# Designing a nanobody against a Trueperella pyogenes toxin

The target is a toxin from Trueperella pyogenes, or possibly one domain of it.

Target sequence: MHHRKAAPVKLAFSPLAKVDLSNIRDHTEEKWGPCQAELYLRELQTSLESLTDFPLRDRLRKELESACRSLTGSQHVIFYRCEDDAVVVVRILQRHMDIDSRLSDS

Starting nanobody, numbered sequentially along the chain: QVQLVESGGGVVQTGDSLMLSCTVSGHTVNDLDAGWFRQTPRKQREFVAAILPGFGLVIYGNSVKGRFTVSRDNAKNMVYLRMNSLKPEDTAVYFCAVAGDGVITLQDAESYNYWGQGTQVTVSS

All structures and effects described here are a model's predictions, and none has been checked by experiment.

## 1. T105F

Q: What happens when T105, in the binder's CDR3 loop, becomes phenylalanine?

A: T105F is predicted to leave binding about the same. The threonine rests against K10 on a strand of the target, and the larger ring keeps that contact while reaching the target's A12 and A86. There appears to be room for a bulky nonpolar group, but touching more surface brings no clear benefit. The starting design remains the current lead.

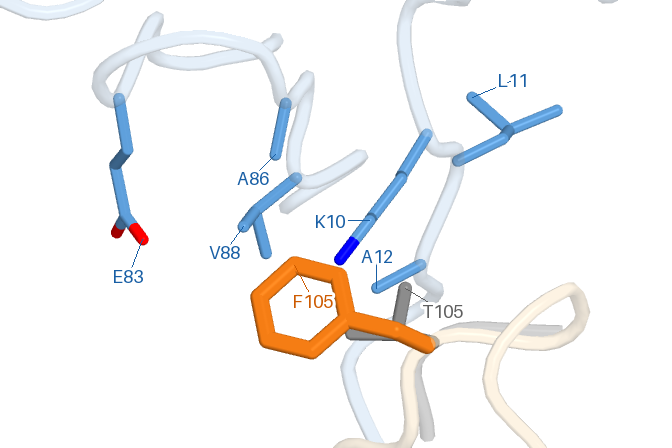
T105F near target residues K10, A12 and A86, with the old side chain in gray, the new one in orange and the target's residues in blue. These views use one predicted model apiece and draw its polar contacts as dashes; the description keeps to bonds found in a majority of the models.

## 2. L106V

Q: How does the binder respond to L106V, which shortens the next side chain in CDR3?

A: This candidate outperforms the starting design in silico. Leucine and valine both make a backbone-to-backbone hydrogen bond with the target's L11 and pack against its F13, so the contacts alone do not explain the gain. Valine branches close to the backbone and favors an extended conformation, which may suit a segment lying along a target strand. L106V is carried forward in the current lead.

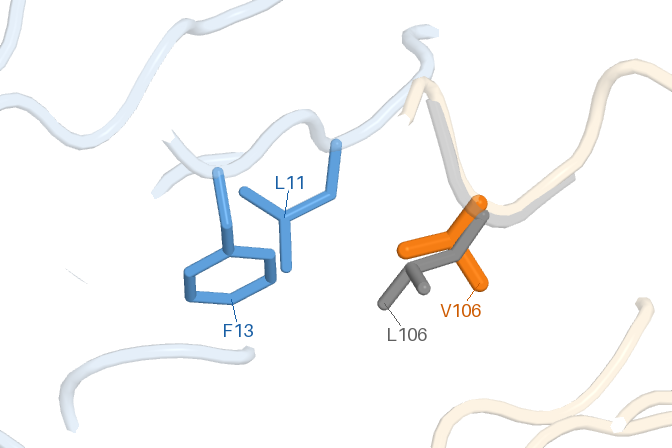
L106V beside target residues L11 and F13.

## 3. T105K

Q: What does a positive charge at binder position 105 do?

A: T105K is predicted to weaken binding. In the current lead, T105 lies against the target's K10 and A12. Lysine gives up both for a salt bridge with the target's D85 and a contact with A86, while over in CDR2 the binder's F55 loses touch with target L44. The new charge pair apparently does not repay the lost packing, and the threonine stays.

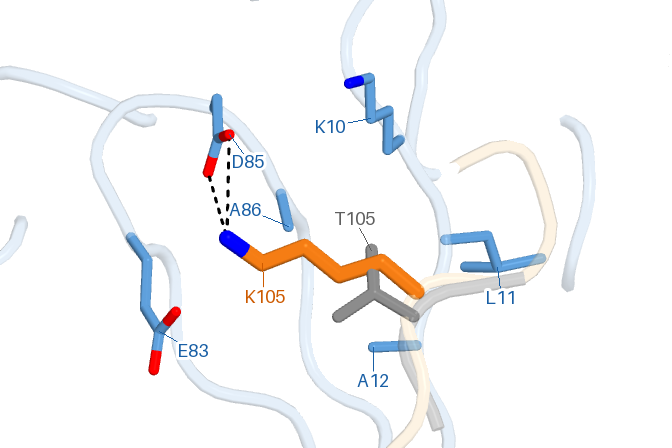
T105K with target residues K10, A12, D85 and A86.

## 4. T105N

Q: And if that threonine becomes asparagine, which is polar but uncharged?

A: T105N is expected to hurt badly. The model cannot place this binder on the target with confidence, so there are no new contacts to interpret. Asparagine lacks the methyl group of threonine and is less inclined to form a strand, either of which might unsettle the fit against the target's K10 and A12. The current lead is unchanged.

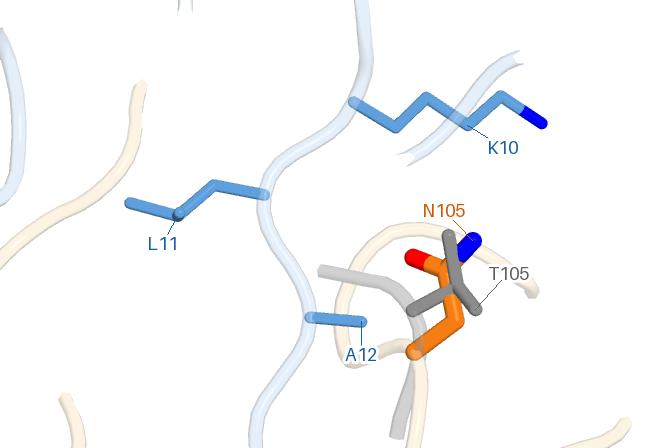
T105N and target residues K10, L11 and A12.

## 5. L57V

Q: In CDR2, what comes of exchanging L57 for valine?

A: L57V performs about as well as the current lead in silico. The leucine touches the target's F13, Q45 and L48, whereas valine keeps L48, lets go of the others and meets L21. Either side chain finds nonpolar partners on the target's helices, which may be why the exchange matters little. L57 is retained.

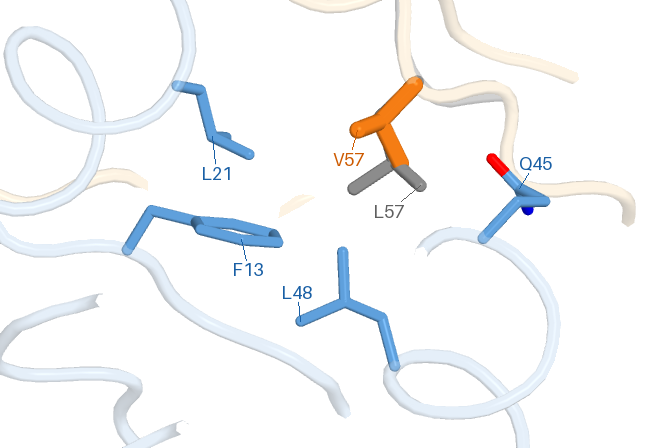
L57V among target residues F13, L21, Q45 and L48.

## 6. F55L

Q: What is the effect of F55L, which replaces an aromatic ring in CDR2 with an aliphatic side chain?

A: Little change in binding is predicted. F55 sits against the target's helical residues L21, L41 and L44. Leucine still reaches L21 and L41, and it touches R25 in place of L44. The patch does not seem to require a ring, but the substitution offers no advantage and is not kept.

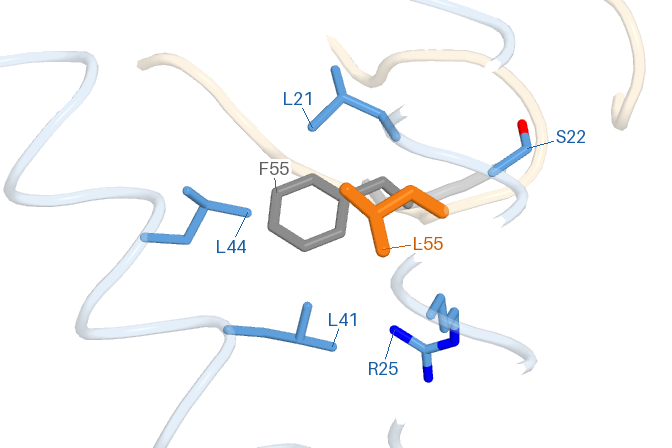
L55 and the F55 it replaces, with target residues L21, R25, L41 and L44.

## 7. T105D

Q: Back in CDR3, how does a negative charge fare at position 105?

A: T105D underperforms severely in silico. The threonine's packing against target K10 and A12 gives way to a complex with no reliable binding arrangement. Although aspartate could in principle pair with K10, it resembles asparagine in shape and shares its poor strand preference. Their similar outcomes suggest a problem beyond charge alone. T105 stays.

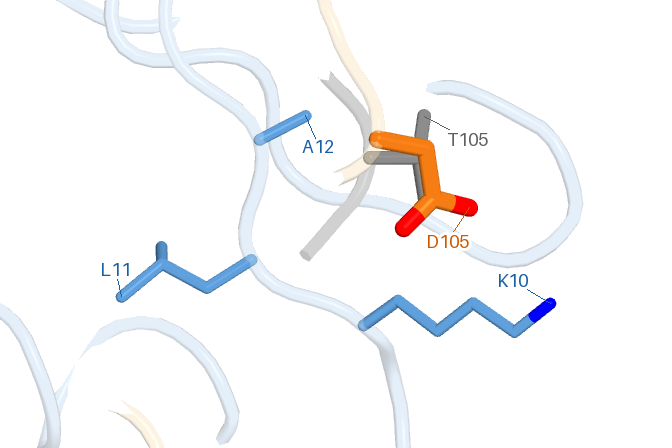
T105D shown with target residues K10, L11 and A12.

## 8. D108K

Q: What follows when D108K reverses a charge farther along CDR3?

A: The substitution is expected neither to help nor to hurt. D108 lies against the target's K10 and forms a salt bridge with it. Lysine keeps the packing and pairs with the target's D85 instead. With both a basic and an acidic partner in reach, one salt bridge may simply stand in for the other. The current lead keeps D108.

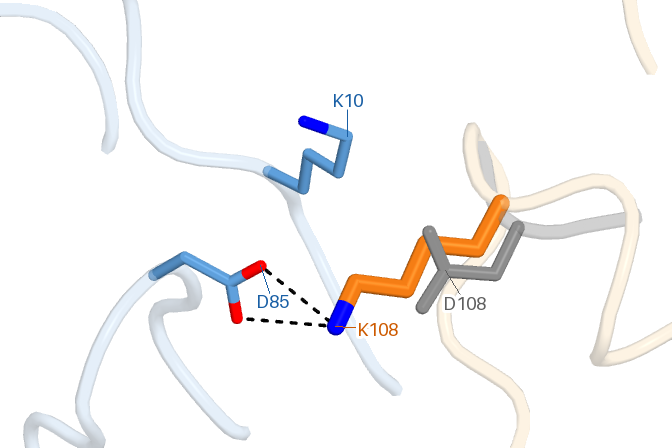
D108K with target residues K10 and D85.

## 9. T105I

Q: How does isoleucine compare with threonine at binder position 105?

A: T105I is predicted to bind about as well as the current lead. Isoleucine branches at the same carbon as threonine and touches the same target residues, K10 and A12. It has no hydroxyl, so that group is probably dispensable here. With nothing gained, the substitution is not adopted.

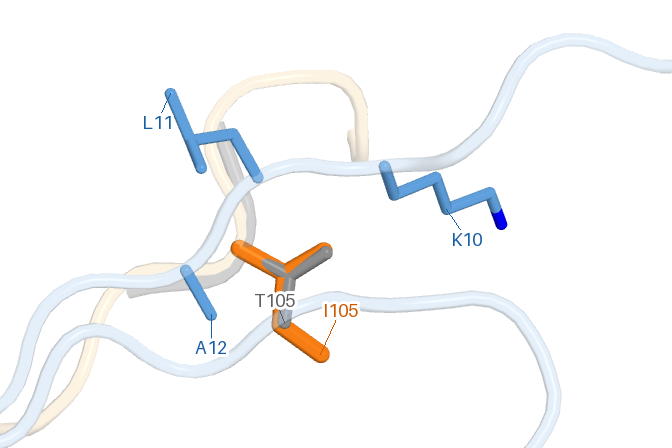
T105I against target residues K10 and A12.

## 10. V103E

Q: What happens when V103, earlier in CDR3, becomes glutamate?

A: V103E is predicted to strengthen binding. The valine only grazes the target's A12, F13, S14 and P15, while glutamate settles against S14 in a target loop. That modest change does not fully explain the result. A loosely held nonpolar side chain may have been contributing little, and a longer, charged one may be better suited to a partly exposed site. The current lead now carries V103E/L106V.

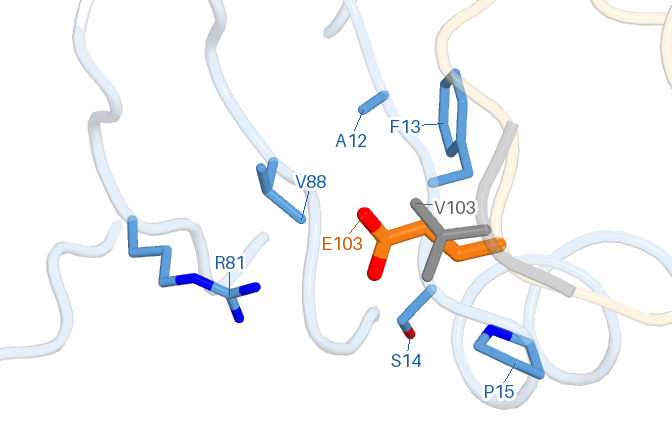
V103E near target residues A12, F13, S14, P15 and R81.

## 11. I104V

Q: Does it matter if the neighboring I104 is trimmed to valine?

A: In silico, I104V is level with the current lead. Both residues form a backbone-to-backbone hydrogen bond with the target's F13. That bond uses no side-chain atoms, and valine preserves the branching of isoleucine, so the local geometry probably changes little. I104 remains.

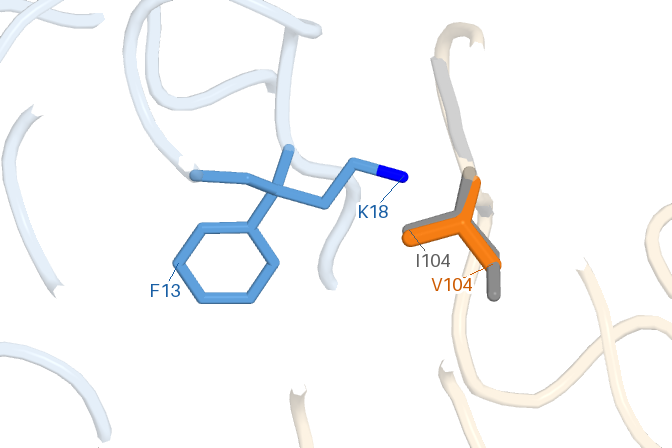
I104V with target residues F13 and K18.

## 12. D108N

Q: What if the binder's D108 loses its charge but keeps its shape, as asparagine?

A: D108N is expected to make little difference. The salt bridge with the target's K10 becomes a hydrogen bond, and the packing against K10 persists. Together with D108K, this suggests that a negative charge is optional at this position. The current lead stays as it is.

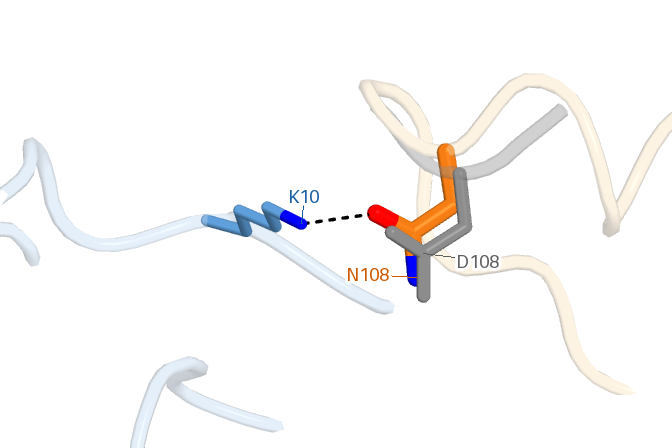
D108N next to target residue K10.

## 13. F55G

Q: What does removing the side chain altogether do at CDR2 position 55?

A: F55G leaves predicted binding roughly unchanged. Glycine gives up the ring's packing against the target's L21, R25, L41 and L44, keeping only the backbone hydrogen bond to R25. The ring looks well engaged, yet it apparently adds little overall, perhaps because accommodating it has a cost of its own. The candidate is not taken forward.

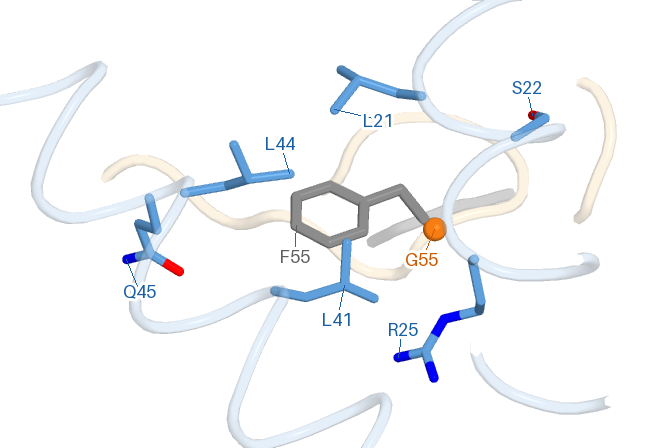
F55G with target residues L21, R25, L41 and L44.

## 14. F55S

Q: How does serine, small and polar, do at the same position?

A: F55S is expected to help. Serine keeps the backbone hydrogen bond to the target's R25 and a contact with L21, but sheds the ring's packing against R25, L41 and L44. Elsewhere, binder I59 gains contact with target L11 and binder I104 with target K18, while binder L57 leaves target F13.

These shifts suggest that the nanobody seats itself a little differently. Removing bulk cannot be the whole reason, since glycine brings no gain. Serine may free up space while still touching L21 and keeping the loop less flexible than glycine would. The current lead becomes F55S/V103E/L106V.

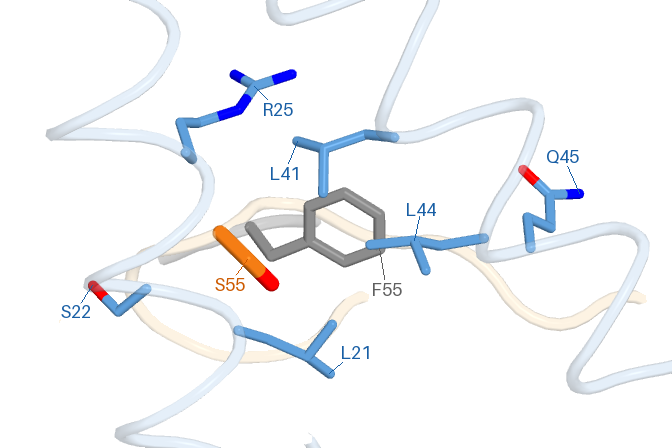
F55S with target residues L21, R25, L41 and L44.

## 15. G102L

Q: What comes of adding a side chain in CDR3 with G102L?

A: No appreciable change in binding is predicted. Glycine hydrogen-bonds through its backbone to the target's K18, and leucine does the same without picking up any new packing. The position seems to accept a side chain but make no use of this one, so G102 is kept.

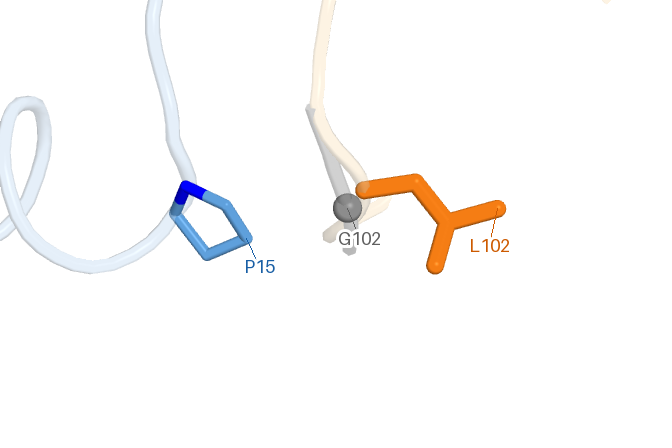
G102L near target residue P15.

## 16. V106F

Q: How does the binder respond when V106 becomes phenylalanine?

A: V106F underperforms the current lead in silico. The ring keeps valine's backbone hydrogen bond with target L11 and its packing on F13, and it also reaches A12. Its neighbors in the binder shift, however. I104 loses both its backbone hydrogen bond with target F13 and its contact with K18, T105 comes off target A12, and E103 now touches target V88.

The larger side chain probably pushes this stretch of CDR3 out of alignment with the target strand. That fits the earlier preference for valine over leucine, and V106 stays.

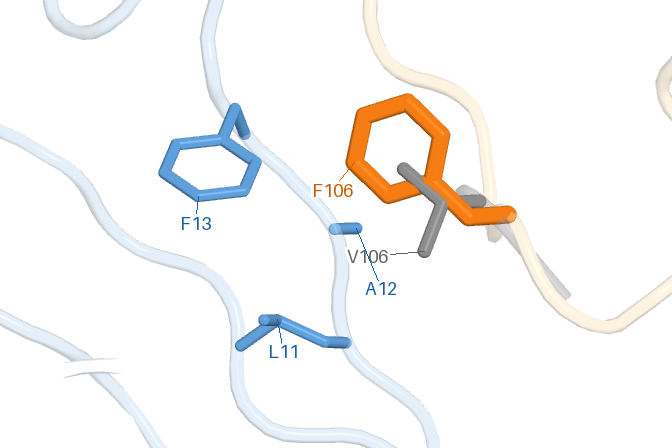
V106F beside target residues L11, A12 and F13.

## 17. T105S

Q: What is the effect of T105S, which keeps the hydroxyl at this binder position and removes the methyl group?

A: T105S is predicted to weaken binding. Serine still touches the target's K10 but no longer reaches A12. The binder's I104 also loses contact with target K18, while E103 gains one with target V88.

Threonine, isoleucine and phenylalanine can all meet A12 with a nonpolar group, whereas serine and lysine lose that contact, and asparagine and aspartate yield no dependable complex. A reasonable inference is that position 105 needs some nonpolar bulk against the target strand. T105 is retained.

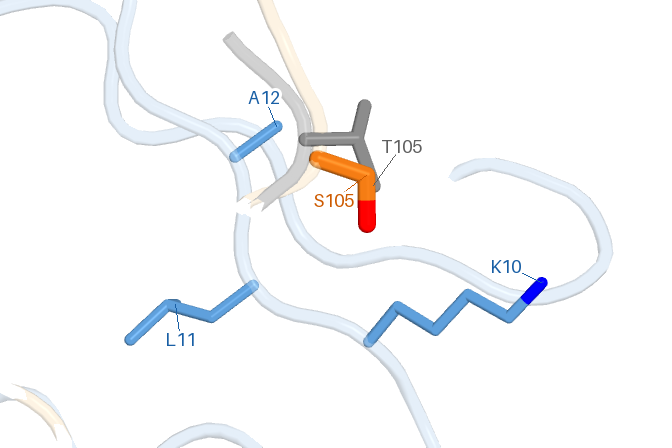
T105S with target residues K10 and A12.

## The final design and what the target favors

The best design overall is F55S/V103E/L106V. It outperforms the starting nanobody in silico by a wide margin, and its interface is modelled with confidence.

Final sequence: QVQLVESGGGVVQTGDSLMLSCTVSGHTVNDLDAGWFRQTPRKQREFVAAILPGSGLVIYGNSVKGRFTVSRDNAKNMVYLRMNSLKPEDTAVYFCAVAGDGEITVQDAESYNYWGQGTQVTVSS

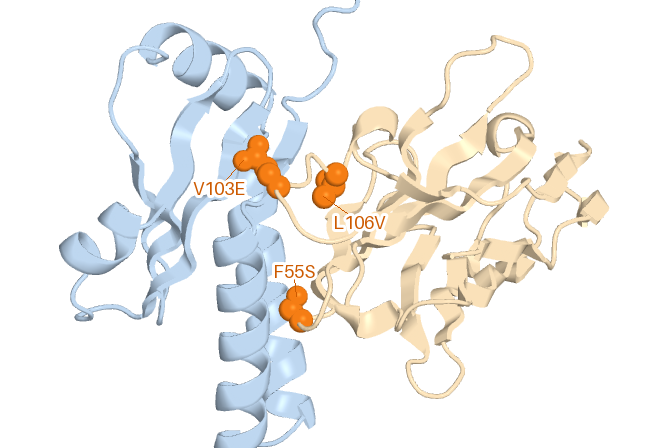
The whole final complex, with the target in pale blue, the binder in pale orange and the side chains at substituted positions 55, 103 and 106 as orange spheres.

The predictions favor a CDR3 that lies closely along the target strand from K10 to F13. Binder residues I104 and V106 pair their backbones with target F13 and L11, and Q107 adds a hydrogen bond to the backbone of L11. Side chains that suit a strand do well here: isoleucine or valine at 104, threonine, isoleucine or phenylalanine at 105, and compact valine at 106.

At either end of that stretch, charged residues are accepted. Glutamate is preferred to valine at binder position 103, and in the final model it forms a salt bridge with target R81, though it also lies near the like-charged E83. Position 108 packs against target K10 and fares similarly with an acidic, neutral or basic side chain.

In CDR2, the predictions favor small serine at 55, with its backbone bonded to target R25, and leucine or valine at 57 against target L21 and L48. The binder's L52 and I59 cover target F13, and the backbone of V58 bonds to target Q45. Binder residues D33, P53, G102 and I104 gather around target K18, while framework K65 pairs with target E49. Among these supporting positions, D33, L52, P53, V58, I59 and K65 are never varied, so their side-chain preferences remain untested.

The substitutions to avoid, according to the predictions, are asparagine and aspartate at binder position 105 above all, followed by lysine or serine there and an aromatic ring at 106. Extra contacts are not enough on their own, and the better designs appear to be those that leave CDR3 well aligned with the target's strand.